Designing a minibinder against a RimJ/RimL family N-acetyltransferase

A site that mixes greasy side chains with charged ones and exposed backbone poses a chemical problem: a binder must cover the nonpolar surface while compensating any polar groups it takes out of water. Here that site belongs to a RimJ/RimL family N-acetyltransferase from Breznakia, and the binder is a helical protein of 70 residues. All structures and effects below come from a prediction model rather than experiment, so real binding may differ.

Target sequence: MESERLLLRPFSLDDAEALYQLAKDEEVGINAGWEKHTSVEMSKEVIENIFMKSEQYAIILKEDSKIIGAVGLVPDPKRENPDVKMLGYWIGKAYWRNGYATEASNIVLEDAFENKGYERISVYHYAYNEGSKAVIEKLGFVYEGYQHQSSKRYDGVVLDDVLYSMSKEDYQKRKEAERK

Starting binder: VDPEDLIRIARLLGPEFGDLFREYVEEHREEFESGDPDRIERAIERFMRKNGSGFFAALLHQAMLQKVRE

The two are predicted to dock like this:
Amino acid sequence: MESERLLLRPFSLDDAEALYQLAKDEEVGINAGWEKHTSVEMSKEVIENIFMKSEQYAIILKEDSKIIGAVGLVPDPKRENPDVKMLGYWIGKAYWRNGYATEASNIVLEDAFENKGYERISVYHYAYNEGSKAVIEKLGFVYEGYQHQSSKRYDGVVLDDVLYSMSKEDYQKRKEAERK
Amino acid sequence: VDPEDLIRIARLLGPEFGDLFREYVEEHREEFESGDPDRIERAIERFMRKNGSGFFAALLHQAMLQKVRE
């Protein structure tokens, strides 16, 4: 799966050092709701136990073949219907503000709707997170609601969530509009 | 499944979350040591419903359930 600048591939155990270098920065994890990685061994455990066993992809920058983040799907934890998948992503701090999150997410959405036959993808952002809001809106997700005090982050901070989703029909309408 | 493997997975969200899950496992030892995958999964679901929110917590929950059924 690829775009102009990016390649998505599954994680492997050989990615542990590269993942650690990205994930050890607290600013990356705090906005995505996970605590920074503290060792290469921790990153290896995340790859082995979570990423390799789920719909998660390493985001590879074609220019230098480096991992710059992760993107993927999980059954939506905010719905009882497990057929709705939730989109999640994060980008290493050095690579922010280059449109990589939007570009990587589009690759996943295309695969989900065109190849995997999913009918709806959801996504959310913490209310304070203007960067994630911009990405979600640019992807064409449809606002669904604002949930007060709905997330408790790993550091105990209680956060409001802004909820969105995209149906296959919404996706197709966006694709039709883009062809013009 | 070894409850220590599940606790190790829980710690990947953060050490405080891992400590909370370890405490929960000790309080519900009968279920986690039952040898019954269905009982263990239901115990995990109860914990995650109360304590785990967001995308990465959902990934971690899925990983725990996979570990139970391996």

At the outset, the binder's first helix lies against the target helix bearing Glu45, Val46 and Ile50. Its fifth helix sets Phe55, Phe56 and Leu59 into a largely nonpolar patch, while its Ser53 hydrogen-bonds to the backbone of target Lys152. Each design alters the binder and is compared with the baseline, the best sequence so far.

We begin with Leu12→Ile in the first helix, where leucine rests against target Glu45, Val46 and Ile50. Predicted affinity decreases. Isoleucine keeps Val46 and Ile50 but loses Glu45, although binder Leu60 gains contact with Ile50. The two residues are isomers, so shape is the likely cause: isoleucine branches nearer the backbone.

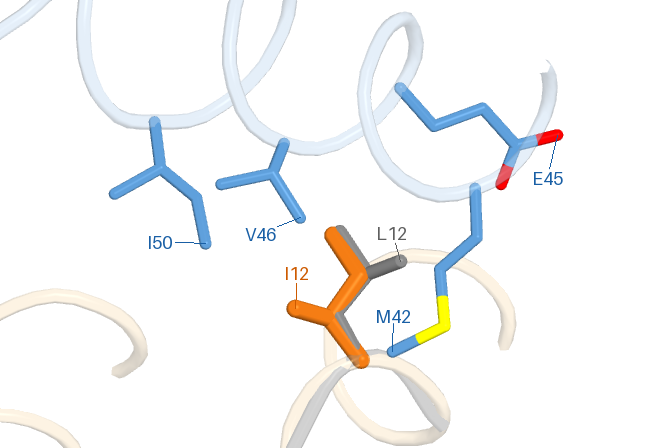
Leu12→Ile beside target Met42, Glu45, Val46 and Ile50, with the old side chain gray, the new one orange and the target blue. Here and below, any dashes link polar atoms that lie close in one sampled model; only those that persist from model to model count as bonds in the text.

Next is Ser53→Gly + Leu59→Asn. The loop serine bonds to the target's Lys152 backbone, and the leucine lies against target Ile50, Gln56 and Val74. This design underperforms in silico. Gly53 loses the bond, while Asn59 keeps the leucine's neighbours and adds a hydrogen bond to target Ser54. A looser loop or an amide on nonpolar surface could each be responsible.

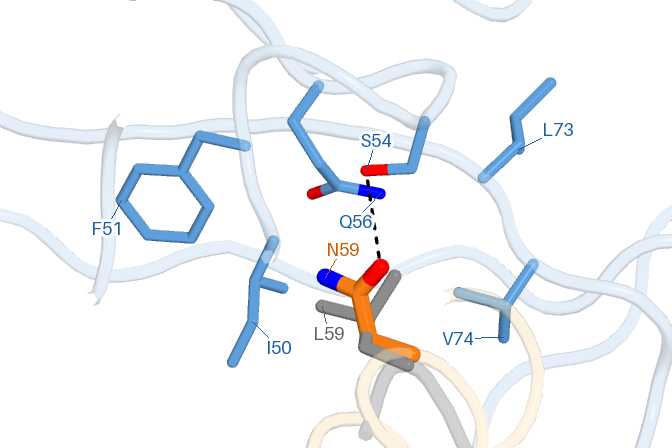
Leu59→Asn among target Ile50, Ser54, Gln56 and Val74.

Gly52→Ala replaces a loop residue with no consistent target contact. The modelled interface improves, and this becomes the baseline. Alanine itself only grazes target Lys152, but binder Lys50 and Ser53 both gain hydrogen bonds to that residue through their backbones. Since alanine allows fewer conformations than glycine, it probably steadies the loop in a shape suited to this pairing.

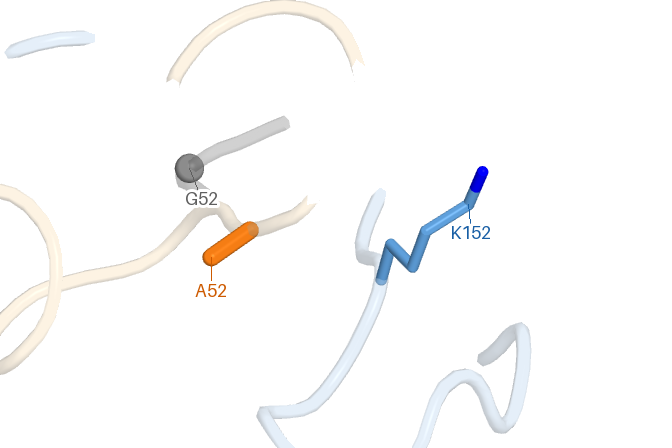
Gly52→Ala near target Lys152.

In the second helix, Phe17→Tyr adds a hydroxyl to a ring that just brushes target Tyr154. The modelled interaction gets weaker. Tyrosine makes the same marginal contact, so the contacts leave this result unexplained.

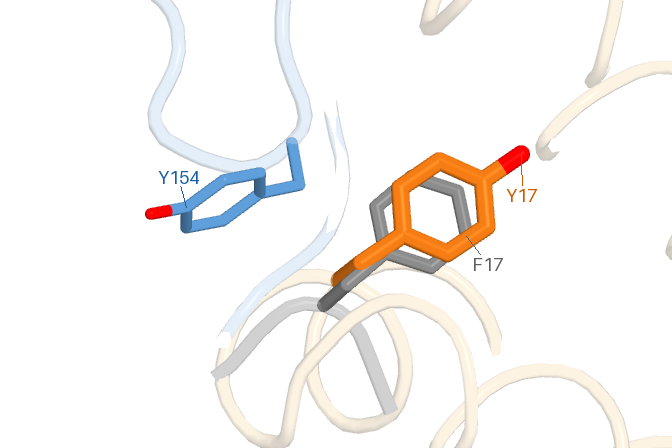
Phe17→Tyr near target Tyr154.

Leu13→Lys concerns a first-helix residue that, in the baseline, nestles against target Trp34 and Tyr154 and shares a backbone hydrogen bond with target Glu35. Predicted affinity decreases sharply. Lysine only skims the target, and the bonds from binder Lys50 and Ser53 to target Lys152 vanish too. A flexible, charged chain is probably a poor partner for those aromatic rings.

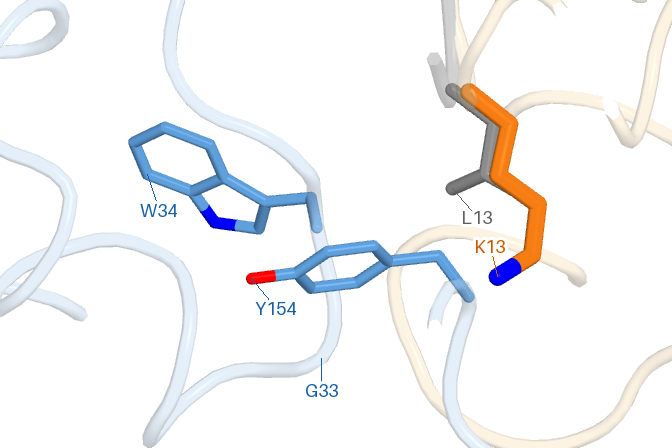
Leu13→Lys with target Gly33, Trp34 and Tyr154.

Phe55→Gln alters a ring seated on the target's strands, against Gln56, Gly72, Leu73, Val74, Met86, Leu87 and Gly88; its backbone also bonds to target Tyr124. The modelled interface deteriorates severely. Glutamine retains only Val74, Met86 and Gly88, and binder Leu13 loses its hold on target Trp34 and Glu35. Glycines leave room on a sheet's surface, which a flat ring likely fills much better than a polar chain.

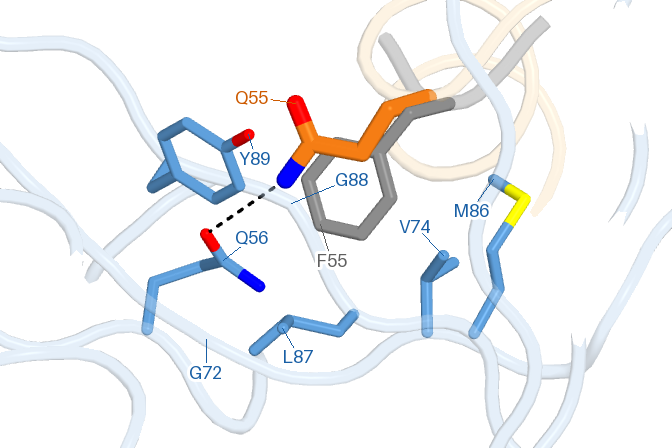
Phe55→Gln over target Gln56, Gly72, Val74, Met86, Leu87 and Gly88.

Now consider Leu13→Thr + Gln62→Val. The leucine contacts target Trp34, Glu35 and Tyr154, while the glutamine lightly touches target Lys53, Ser54, Val74 and Pro75. The pair is predicted to impair binding greatly. Val62 settles against Pro75, but Thr13 loses Trp34 and hardly reaches the others, and the binder's backbone pairing with target Lys152 breaks. Threonine may be too small and polar, though the valine could share the blame.

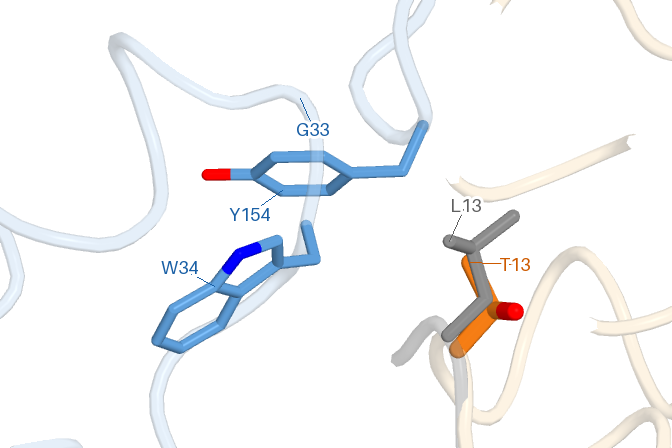
Leu13→Thr with target Gly33, Trp34 and Tyr154.

In Asn51→Gln + Leu59→His, the asparagine sits at the fringe of target Lys152 and Arg153, and the leucine covers target Ile50, Gln56 and Val74. The design underperforms badly in silico. The model cannot place this binder reliably, so there are no new contacts to interpret. A polar ring may fit the leucine's space poorly, but neither replacement is tested alone.

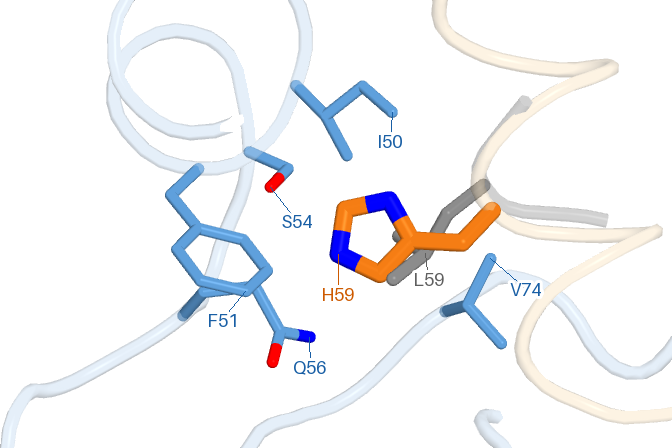
Leu59→His among target Ile50, Phe51, Ser54, Gln56 and Val74.

Leu12→Val shortens the side chain that spans target Glu45, Val46 and Ile50. The modelled interaction gets much weaker. Like isoleucine, valine loses Glu45, and here binder Leu13 also slips off target Tyr154, while binder Ile9 meets target Asn49. Both variants suggest that this position needs leucine's reach, without a branch next to the backbone.

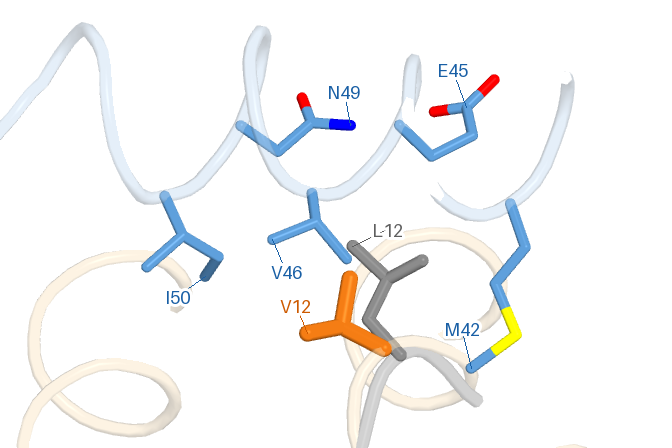
Leu12→Val beside target Glu45, Val46, Asn49 and Ile50.

Ser53→Asp + Leu59→Thr changes the serine bonded to target Lys152 and the leucine over target Ile50, Gln56 and Val74. Predicted affinity decreases steeply. Thr59 keeps those neighbours. Asp53 forms a salt bridge with target Lys78, but it also approaches the like-charged target Asp161, and the binder's bonds to Lys152 are lost. The salt bridge may not repay that loss, although threonine's smaller nonpolar surface could also matter.

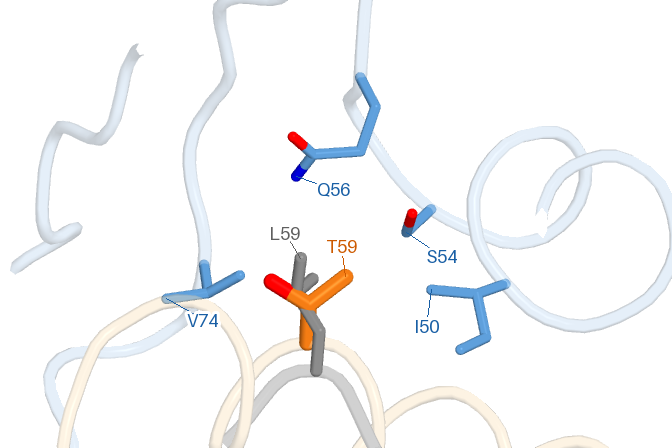
Leu59→Thr among target Ile50, Ser54, Gln56 and Val74.

Pro15→Ser + Glu16→His lies in the second helix, where the proline leans on target Glu35 and the glutamate grazes it. This design outperforms the baseline in silico and takes its place, with Ala52 retained. Ser15 hydrogen-bonds to Glu35 through both backbone and side chain, whereas His16 makes no lasting contact. Serine offers a backbone NH and a hydroxyl that proline lacks, and removing Glu16 may ease repulsion, so the credit cannot be divided.

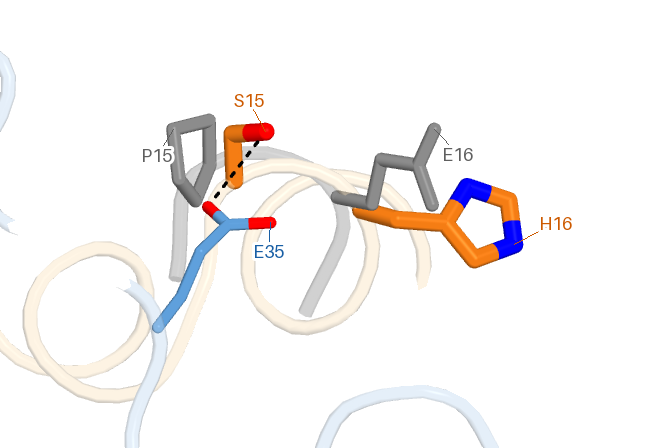
Pro15→Ser + Glu16→His next to target Glu35.

Ser15→Asp then replaces the serine bonded to target Glu35. The change is predicted to impair binding. The backbone bond survives, but the side-chain bond does not. A charged aspartate cannot donate a hydrogen bond as the hydroxyl does, and it probably repels the glutamate as well.

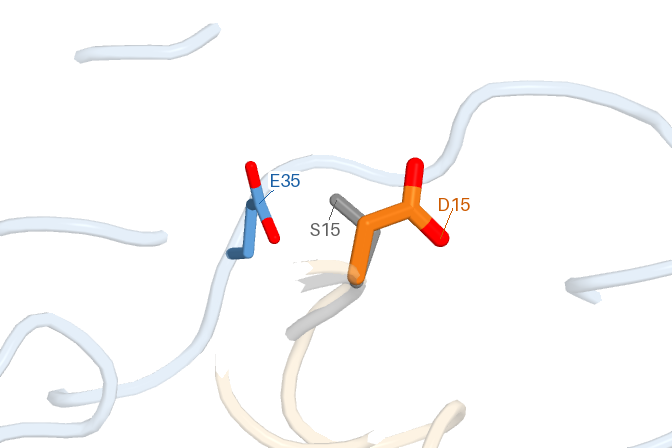
Ser15→Asp next to target Glu35.

Leu13→Tyr + Ile40→Thr combines the position against target Trp34, Glu35 and Tyr154 with a fourth-helix residue that has no regular target contact. Predicted affinity is essentially unchanged, and the baseline stays. Tyr13 preserves the leucine's interactions and adds a hydrogen bond to the Tyr154 backbone, while Thr40 remains off the interface. The ring seems to substitute adequately, unless the two replacements offset each other.

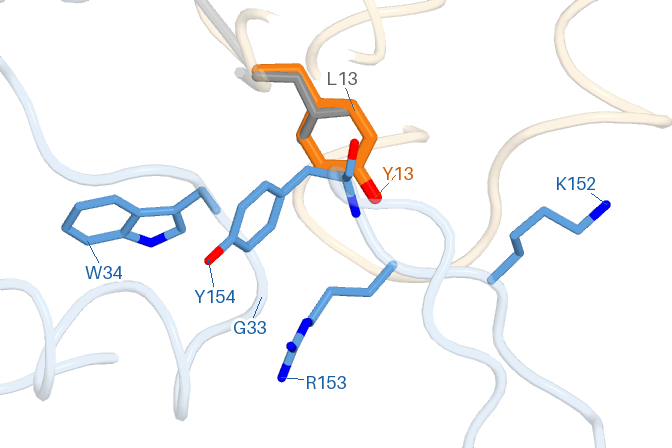
Leu13→Tyr with target Trp34, Lys152, Arg153 and Tyr154.

Glu45→Asp shortens a residue in the binder's own fourth helix that makes no stable contact with the target. The modelled interface is about as good as before, so the glutamate stays. Aspartate makes no contact either, and keeping the same charge away from the site presumably disturbs little.

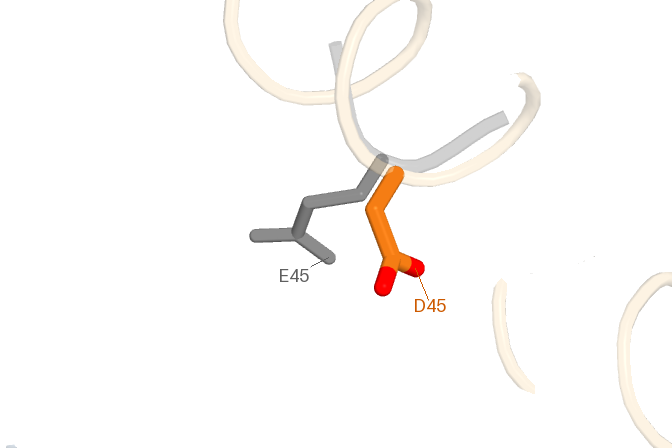
Glu45→Asp on the binder, with no target residue close enough to draw.

Leu13→Tyr on its own again replaces the leucine that meets target Trp34, Glu35 and Tyr154. The modelled interaction holds level, and leucine is kept. Tyrosine again maintains those contacts and bonds to the Tyr154 backbone, a gain perhaps cancelled by taking its hydroxyl out of water. Compared with lysine and threonine, this suggests that a broad nonpolar surface is what counts here.

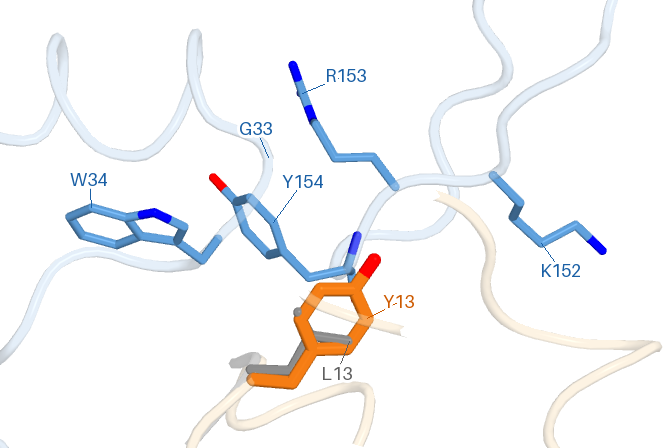
Leu13→Tyr alone, with target Gly33, Trp34 and Tyr154.

The best design overall carries Pro15→Ser + Glu16→His + Gly52→Ala. It far outperforms the starting binder in silico, and its interface is predicted with confidence.

Final binder: VDPEDLIRIARLLGSHFGDLFREYVEEHREEFESGDPDRIERAIERFMRKNASGFFAALLHQAMLQKVRE

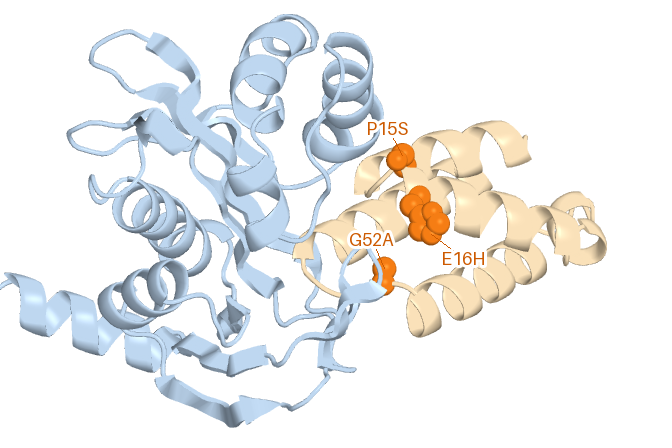
The final complex, with the target pale blue, the binder pale orange and the side chains that differ from the start as orange spheres.

For this target, the predictions favor nonpolar anchors bordered by hydrogen bonds. On the binder, they favor phenylalanine at 55 over the target's strands, leucine at 12 against the target helix, and leucine or tyrosine at 13 beside target Trp34 and Tyr154. Binder Phe56, never varied, and Leu59 complete the cover around target Ile50. At the edges, they favor serine at 15 facing target Glu35, modelled together with His16, and alanine at 52 supporting the loop's bonds to target Lys152.

They disfavor isoleucine or valine at binder position 12, lysine at 13, aspartate at 15, tyrosine at 17 and glutamine at 55. Replacing Ser53 or putting polar residues at 13 (threonine) or 59 also looks unpromising, though that evidence comes only from paired replacements. A new hydrogen bond or salt bridge does not by itself raise predicted affinity, so preserve the existing packing and backbone pairing first.